# Supplementary Note: Sequential Replacements in a Minibinder Against a GA Module-Containing Protein of *Staphylococcus aureus*

Target, GA module-containing protein from *S. aureus* (possibly one domain of it): GSKFINEDKPQKDAYQAAVQQAKDLINNTGNPTLDKSQVEQLTQEVKTAKDNLHGDQKLARHQQQAVTTVNALPNLNLAHQQALTDAIKAAPTRTQLAPHVHTATELDHALVTLKNSVDHVNVDIVEPT

Starting binder, a 65-residue minibinder: MSSRRRLTPRERRQFAALRRAIAARDRAEMERVLRRLGLPPFVDPDDSVEEMVGIAEFYLRAHAA

Predicted structure:
């Protein structure tokens, strides 16, 4: 939605500005450029801005995949899920997503062991009043 | 305390398969093994095999090392 558009605004603005500069150069009949190097430089600037925007969109998709994975882990409580998903949403690169998923998975496994230990204590110790 | 848990026999076989897929640079096999382990690779079809190798090596070190 619009929240995600606003979060990507600098990269979208940079891409749109580069595209507009390219359109202005192409359509300029009053003072046309005759310099091949300027055309090539602007072409590269558009490509770079497009690649940056695509990288942000790919990161967002993979962040959502990581969030879905964490939220599907059966033993995490809401506070665990929130803390891990906040870290995932703050990750600046895709390579930082795998460590967060690893942390969540290991915490989930540790919680299974802890819950089983608590259940065995409750069975062995609790007496009905 | 050591954070590494004991792997099940199935998990050990899957990480051994992952190690072989990394050595072979077999992108499709790396992705398939990671999916069976529930470990997202975070790569797209237009990404290089080296990006898949990097993620797969992280998971191998973190879970099976």
């Amino acid at each position: 939605g619009s929240k995600f558009i606003n979060e990507d605004k600098p990269q979208k603005d940079a891409y749109q500005a580069a595209v507009q500069q390219a359109k202005d150069l192409i359509n300029n009949t009053g003072n046309p450029t005759l310099d091949k190097s300027q055309v090539e430089q602007l072409t590269q600037e558009v490509k770079t801005a497009k690649d940056n925007l695509h990288g942000d969109q790919k990161l967002a998709r993979h962040q959502q995949q990581a969030v879905t994975t964490v939220n599907a882990l059966p033993n995490l409580n809401l506070a665990h899920q929130q803390a891990l998903t906040d870290a995932i949403k703050a990750a600046p690169t895709r390579t930082q997503l795998a460590p967060h998923v690893h942390t969540a998975t290991e915490l989930d496994h540790a919680l299974v062991t802890l819950k089983n230990s608590v259940d065995h204590v409750n069975v062995d110790i609790v007496e009905p009043t | 305390m050591s954070s590494r848990r004991r792997l099940t026999p199935r998990e050990r076989r899957q990480f051994a398969a992952l190690r072989r897929a990394i050595a072979a640079r077999d992108r499709a096999e790396m992705e398939r093994v990671l999916r069976r382990l529930g470990l997202p690779p975070f790569v797209d079809p237009d990404d290089s095999v080296e990006e898949m190798v990097g993620i797969a090596e992280f998971y191998l070190r973190a879970h099976a090392a």

The site lies on helices of the target. One part is rich in charge (Lys50, Asp51, Lys58, Arg61, Arg94). Another is largely nonpolar (Ala66, Leu97, Ala98, Pro99, Val101), with His62, Gln65 and His102 close by. In the starting binder, loop residue Phe42 packs on the nonpolar part, while Asp44, Asp46 and Asp47 face the basic residues. Helix 1 contributes Arg5, and helix 3 contributes Phe58, Tyr59, Ala62 and His63.

All structures and binding outcomes below come from a structure prediction model; none is measured. Each trial modifies the incumbent, the best design so far.

## 1. F42E with H63L

Trial 1 combines F42E in the loop with H63L in helix 3. In silico, the variant's affinity declines sharply relative to the incumbent. Phe42 packs on the target's His62, Gln65, Ala66, Leu97, Ala98 and Val101, and its backbone hydrogen-bonds to Arg94. His63 hydrogen-bonds to His102 and also packs on Thr105. The model finds no reliable placement for the variant. A charged Glu probably suits the nonpolar surface poorly, though H63L may contribute. The incumbent stands.

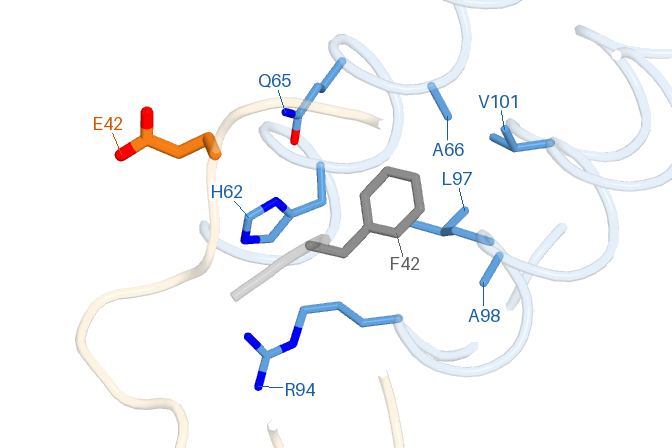
Close-up of F42E near target residues His62, Gln65, Ala66, Arg94, Leu97, Ala98 and Val101 (old side chain gray, new one orange, target blue), with the variant laid onto the earlier pose. Here and below, any dashes link polar atoms that lie close in one sampled model; the description keeps to bonds found in a majority of the models.

## 2. R5K with E51P

Trial 2 pairs R5K in helix 1 with E51P in helix 3. The predicted outcome is a gain in binding to the target. Arg5 forms a salt bridge with the target's Glu106 and a hydrogen bond to His109; Lys5 keeps no lasting contact. Glu51 only grazes Arg94, and Pro51 grazes Arg94 and Thr95. Elsewhere, Ile55 gains packing on Thr95, while Pro40 and Phe42 lose some. These contacts do not explain the gain. Lys5 and Pro51 enter the incumbent.

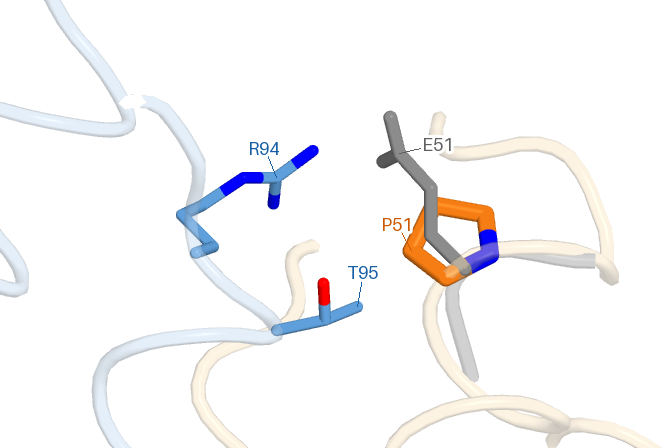
Close-up of E51P beside target residues Arg94 and Thr95, with the old binder laid onto the new pose.

## 3. K5N with D44E

Trial 3 joins K5N in helix 1 to D44E in the loop. All told, the variant is predicted to bind the target more strongly. Neither Lys5 nor Asn5 makes a lasting contact. Asp44 packs on the target's Lys58, bridges Arg61 and Arg94, and hydrogen-bonds to His62. Glu44 gives up the Arg94 bridge, keeps the other contacts and adds packing on His62. The retained negative charge plausibly suits this basic patch, but the contacts do not settle why Glu does better. Asn5 and Glu44 are carried forward.

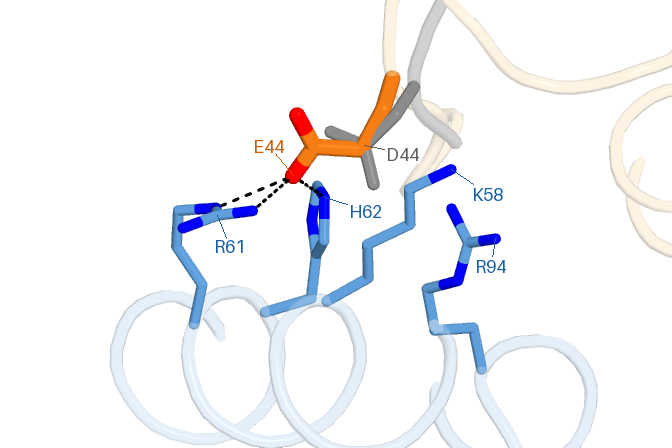
Close-up of D44E with target residues Lys58, Arg61, His62 and Arg94.

## 4. R6E with F58A

Trial 4 introduces R6E in helix 1 and F58A in helix 3. As a result, predicted affinity toward the target is gained. Position 6 has no lasting contact before or after. Phe58 packs on the target's Ala98, Pro99 and His102, whereas Ala58 merely grazes Thr95, Ala98 and Pro99. Around it, Ile55 gains packing on Arg94, Tyr59 on His102 and Ala62 on Pro99, though Phe42 loses Ala98. The smaller side chain may leave room for these neighbors to approach. The incumbent now includes Glu6 and Ala58.

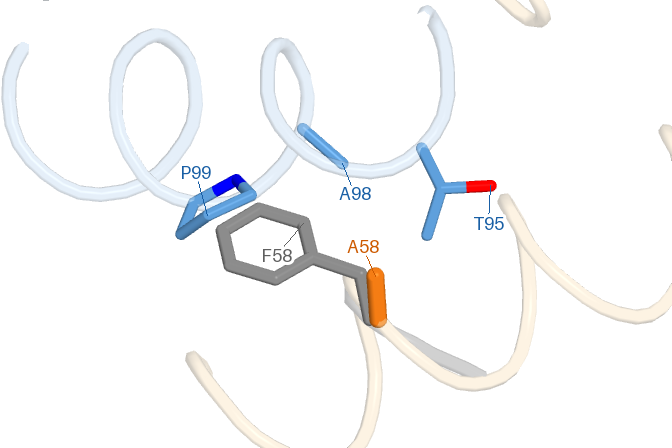
Close-up of F58A near target residues Thr95, Ala98 and Pro99, with the old binder laid onto the new pose.

## 5. F42N with E44D

Trial 5 changes two loop positions, F42N and E44D. With both in place, the binder appears in the model to underperform the incumbent by a wide margin. Phe42's packing on the target's His62, Gln65, Ala66, Leu97 and Val101 shrinks to His62 alone for Asn42, although backbone hydrogen bonds reach His62 and Arg94. Asp44 recovers a salt bridge with Arg94 but loses packing on His62. A small polar side chain likely cannot replace the ring's nonpolar contact. The incumbent is retained.

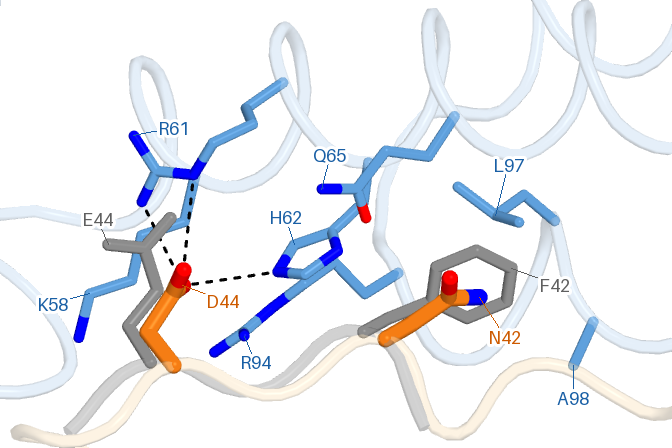
Close-up of F42N and E44D with target residues Lys58, Arg61, His62, Gln65, Arg94, Leu97 and Ala98.

## 6. E50L with A62N

Trial 6 places E50L and A62N in helix 3. Together they leave the binder's modelled hold on the target much looser than the incumbent's. Glu50 only grazes the target's Gln44, while Ala62 packs on Pro99 and His102. The variant's placement is too uncertain to read new contacts. Asn is larger and more polar than Ala and may fit less well beside Pro99, but the two replacements are not separated. Neither is kept.

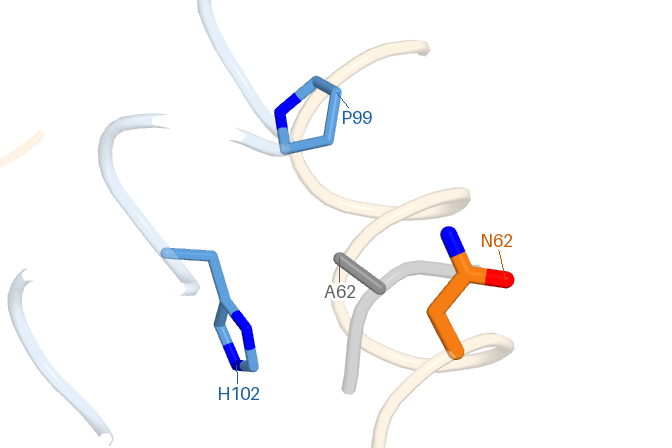
Close-up of A62N beside target residues Pro99 and His102, with the variant laid onto the earlier pose.

## 7. R4E with P51N

Trial 7 tests R4E in helix 1 alongside P51N in helix 3. In silico, the variant's affinity is on par with the incumbent's. Residue 4 lacks lasting contacts in either form. Pro51 packs on the target's Asp51, while Asn51 grazes Arg94 instead. The binder's Asp47 also no longer sits close to the like-charged Asp51 of the target, which may offset the lost packing. The incumbent is unchanged.

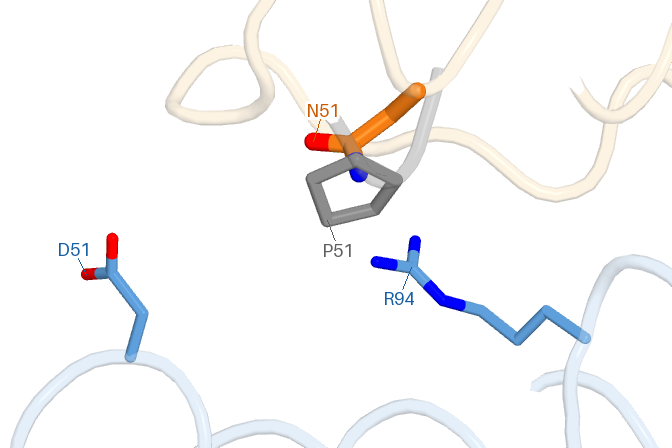
Close-up of P51N with target residues Asp51 and Arg94.

## 8. E11S with F42M

Trial 8 combines E11S in helix 1 with F42M in the loop. The predicted outcome is no real change in binding to the target. Glu11 lies near the target's like-charged Glu106; Ser11 makes no lasting contact. Met42 packs on His62, Leu97 and Ala98, losing Gln65, Ala66 and Val101 but keeping the backbone hydrogen bond to Arg94. The pose shifts, and Ala58 now packs on Thr95. Met is also large and nonpolar, which may preserve much of Phe42's role. The incumbent remains in place.

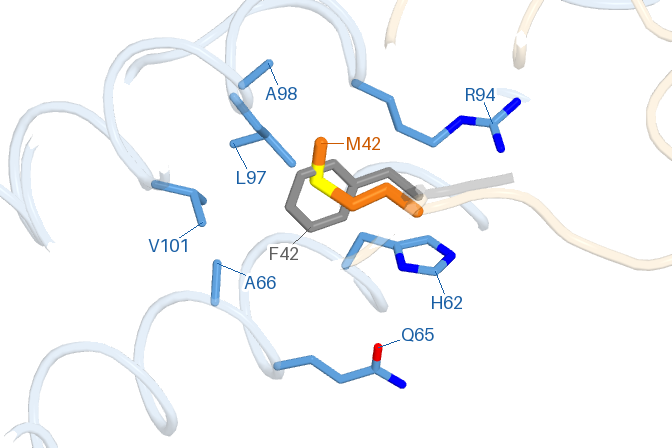
Close-up of F42M near target residues His62, Gln65, Ala66, Arg94, Leu97, Ala98 and Val101.

## 9. F42N with G54D

Trial 9 sets F42N in the loop beside G54D in helix 3. All told, the variant is predicted to bind the target more weakly. Asn42 retains packing on the target's His62 and the backbone hydrogen bond to Arg94, but loses Gln65, Ala66, Leu97 and Val101. Residue 54 grazes Thr95 in both forms. The lost nonpolar contact at position 42 is the likelier reason, though G54D is not tested alone. The incumbent carries on.

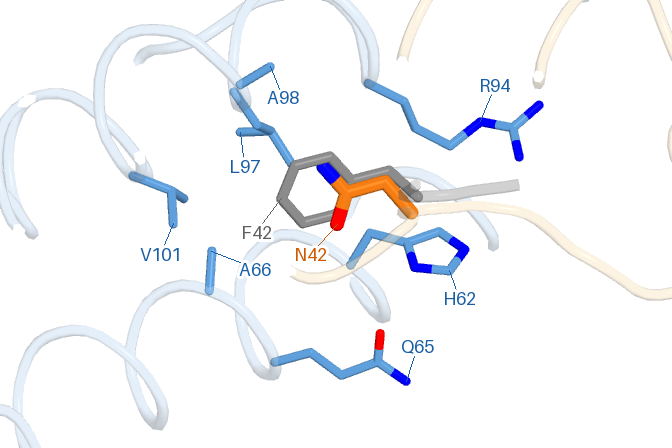
Close-up of F42N with target residues His62, Gln65, Ala66, Arg94, Leu97, Ala98 and Val101.

## 10. E44R with P51V

Trial 10 couples E44R in the loop with P51V in helix 3. As a result, predicted affinity toward the target is lost, by a large step. Glu44 bridges the target's Arg61, packs on Lys58 and His62, and hydrogen-bonds to His62. Pro51 packs on Asp51. No dependable pose emerges for the variant. Arg44 would bring positive charge to a basic patch, so repulsion is a reasonable inference; the share due to P51V is unknown. Both replacements are dropped.

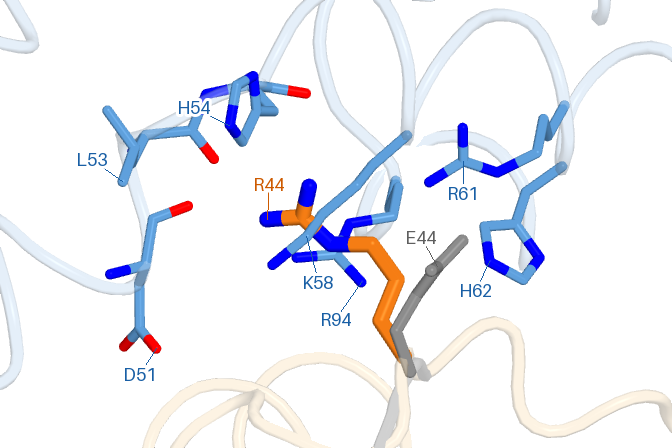
Close-up of E44R among target residues Asp51, Leu53, His54, Lys58, Arg61, His62 and Arg94, with the variant laid onto the earlier pose.

## 11. F42I with D47E

Trial 11 alters the loop twice, with F42I and D47E. With these in place, the binder appears in the model to underperform the incumbent badly. Phe42 supplies its usual broad packing, and Asp47 bridges the target's Lys58 and Arg94 while lying near Asp51. The variant has no trustworthy placement. Glu47 keeps the negative charge, so charge alone does not account for the loss; Ile42 is smaller than Phe and lacks its ring, which may matter. The incumbent holds.

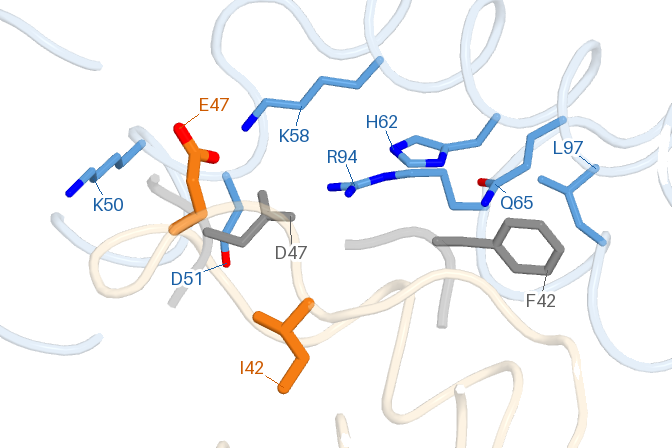
Close-up of F42I and D47E with target residues Lys50, Asp51, Lys58, His62, Gln65, Arg94 and Leu97, the variant laid onto the earlier pose.

## 12. F42I with I55N

Trial 12 brings together F42I in the loop and I55N in helix 3. The pair leaves the binder's predicted hold on the target looser than the incumbent's. Ile42 packs on the target's His62, Arg94, Leu97 and Ala98 and keeps the backbone hydrogen bond to Arg94, but loses Gln65, Ala66 and Val101. Ile55's packing on Arg94 and Thr95 gives way to a hydrogen bond from Asn55 to Thr95. Reduced nonpolar contact may explain the decline, without showing which position matters more. The incumbent persists.

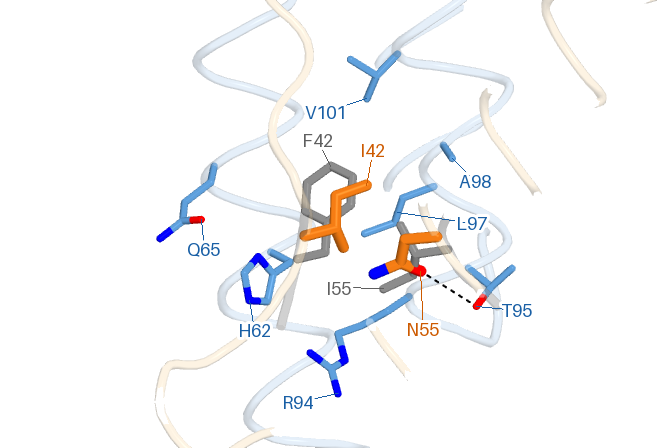
Close-up of F42I and I55N with target residues His62, Gln65, Arg94, Thr95, Leu97, Ala98 and Val101.

## 13. F42E with Y59W

Trial 13 pairs F42E in the loop with Y59W in helix 3. In silico, the variant's affinity falls far below the incumbent's. Tyr59 packs on the target's Ala98 and His102, while Phe42 covers the neighboring nonpolar surface. The variant's pose cannot be resolved with confidence. As in trial 1, a charged group at position 42 is a plausible cause, but the larger Trp59 cannot be excluded. The incumbent is not replaced.

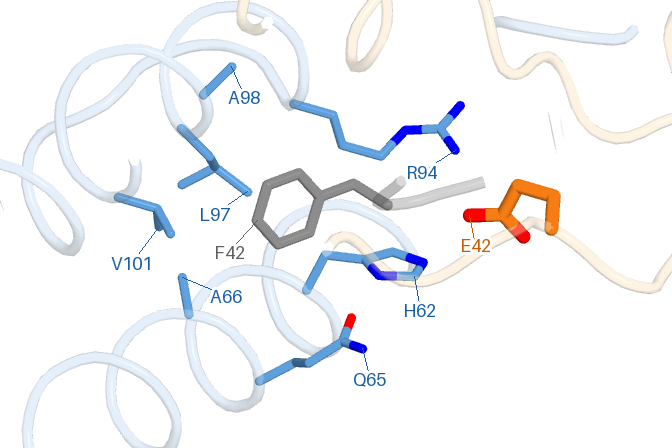
Close-up of F42E near target residues His62, Gln65, Ala66, Arg94, Leu97, Ala98 and Val101, with the variant laid onto the earlier pose.

## 14. S48A with E50P

Trial 14 applies S48A in the loop and E50P in helix 3. The predicted outcome is a large loss of binding to the target. Ser48 has only slight contact with the target's Asp51, and Glu50 with Gln44. The variant yields no pose firm enough to interpret. Such minor contacts do not explain so large a decline, and the trial does not show which replacement is responsible. Ser48 and Glu50 remain.

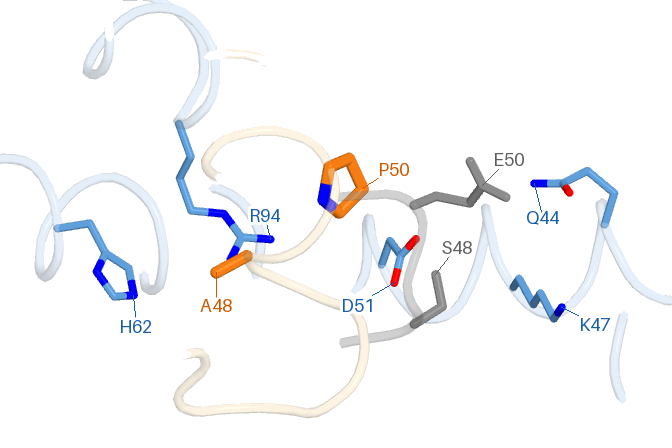
Close-up of S48A and E50P with target residues Gln44, Lys47, Asp51, His62 and Arg94, the variant laid onto the earlier pose.

## 15. F42Y with V43M

Trial 15 modifies adjacent loop residues through F42Y and V43M. All told, the variant is predicted to bind the target much more weakly. Val43 touches the target's His62 and Arg94 only lightly; Phe42 makes the larger contribution. The model leaves the variant's position unsettled. Tyr keeps the aromatic ring but adds a polar hydroxyl, which may be unwelcome against nonpolar neighbors. V43M could also contribute. The incumbent stays.

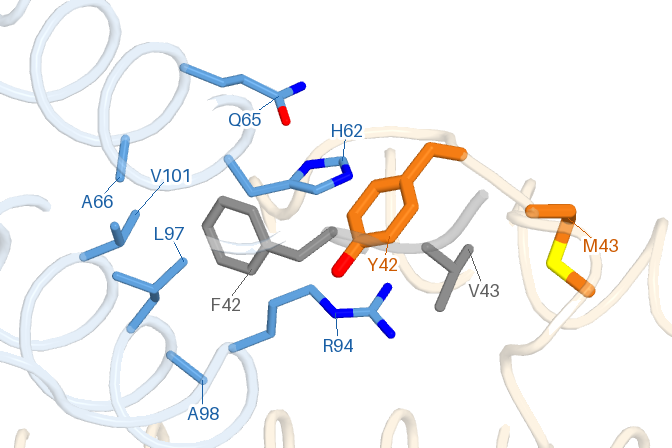
Close-up of F42Y near target residues His62, Gln65, Ala66, Arg94, Leu97, Ala98 and Val101, with the variant laid onto the earlier pose.

## 16. F42S with S48Q

Trial 16 makes two loop replacements, F42S and S48Q. As a result, much of the predicted affinity toward the target is lost. Phe42 provides extensive packing, whereas Ser48 merely grazes the target's Asp51. No reliable contacts can be assigned to the variant. Ser42 is small and polar, so it probably cannot cover the surface that Phe42 fills, though S48Q is not isolated. Neither change is adopted.

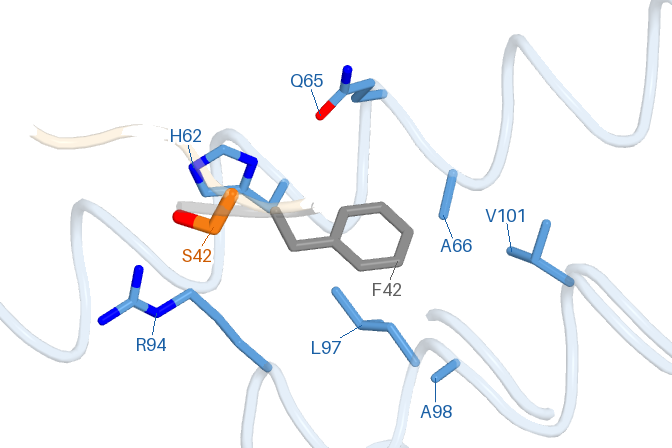
Close-up of F42S with target residues His62, Gln65, Ala66, Arg94, Leu97, Ala98 and Val101, the variant laid onto the earlier pose.

## 17. L39N with F42T

Trial 17 substitutes two loop residues, L39N and F42T. With both present, the binder appears in the model to fall well short of the incumbent. Leu39 lightly touches the target's Val101 and Thr105, close to Phe42's own contact with Val101. The variant's pose is indeterminate. Both replacements exchange nonpolar side chains for polar ones, a likely but unseparated cause. The incumbent keeps Leu39 and Phe42.

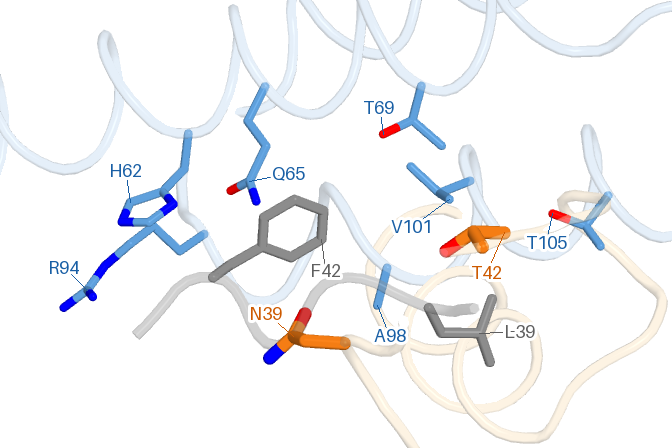
Close-up of F42T and L39N with target residues His62, Gln65, Thr69, Arg94, Ala98, Val101 and Thr105, the variant laid onto the earlier pose.

## 18. R4M with P40K

Trial 18 unites R4M in helix 1 with P40K in the loop. The two leave the binder's modelled hold on the target far looser than the incumbent's. Arg4 has no lasting contact, while Pro40 packs on the target's Val101. The variant lacks a well-defined placement. A charged Lys beside nonpolar Val101 is a plausible problem, although R4M is not ruled out. Pro40 and Arg4 are retained.

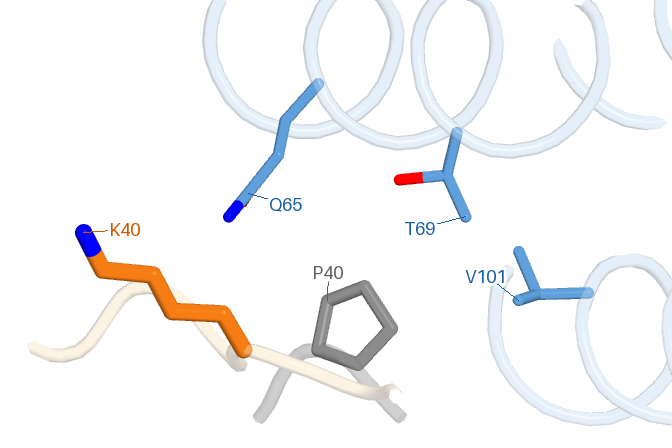
Close-up of P40K near target residues Gln65, Thr69 and Val101, with the variant laid onto the earlier pose.

## 19. R4H with S48G

Trial 19 combines R4H in helix 1 with S48G in the loop. In silico, the variant's affinity is on par with the incumbent's. Residue 4 again has no lasting contact in either form. Ser48's slight touch on the target's Asp51 disappears with Gly48. So little contact is at stake that a neutral result is unsurprising. The incumbent is left unaltered.

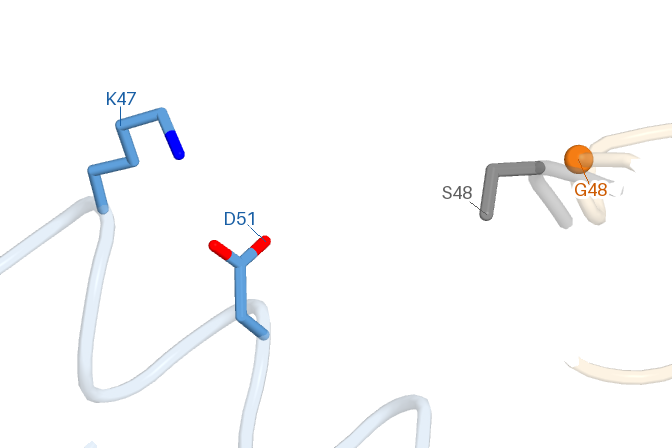
Close-up of S48G with target residues Lys47 and Asp51.

## Best design of the series

The overall best is the design from trial 4. It differs from the starting binder by R5N, R6E, D44E, E51P and F58A, and its predicted affinity is far better.

Best binder: MSSRNELTPRERRQFAALRRAIAARDRAEMERVLRRLGLPPFVEPDDSVEPMVGIAEAYLRAHAA

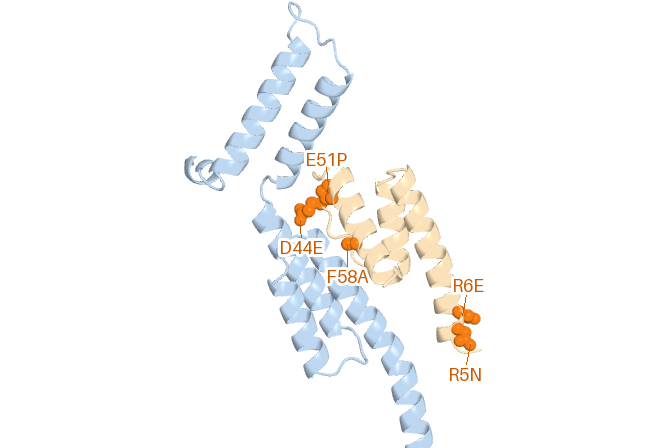
The whole complex, with the target pale blue, the binder pale orange and the side chains that differ from the start shown as orange spheres.

## What this target wants from a binder

The predictions favor a large nonpolar side chain at binder position 42, against the target's His62, Gln65, Ala66, Leu97 and Val101. Phe serves best; Met holds level alongside E11S. Glu, Asn, Ser, Thr, Ile and Tyr all accompany losses, each with a partner replacement, so polarity and reduced size are suspected rather than proven causes.

Position 44 favors an acid facing Lys58, Arg61 and His62. Glu is present in the best design, and Arg coincides with a large loss. Asp46 and Asp47 also bridge basic target residues; Asp46 is untested, and D47E fails only in company with F42I.

Along helix 3, the predictions favor nonpolar contact from Ile55 and Ala62, with Tyr59 packing on Ala98 and His102. Ala at position 58 accompanies a gain, so more bulk is not always better. Pro40 appears preferable to Lys beside Val101. Position 51 accepts Pro or Asn, while Val is unresolved.

Direct contact is an incomplete guide. Losing Arg5's salt bridge accompanies a gain, yet both combinations that change Glu50 lose heavily despite its slight contact. The main things to avoid are polar or charged groups at position 42 and positive charge at position 44.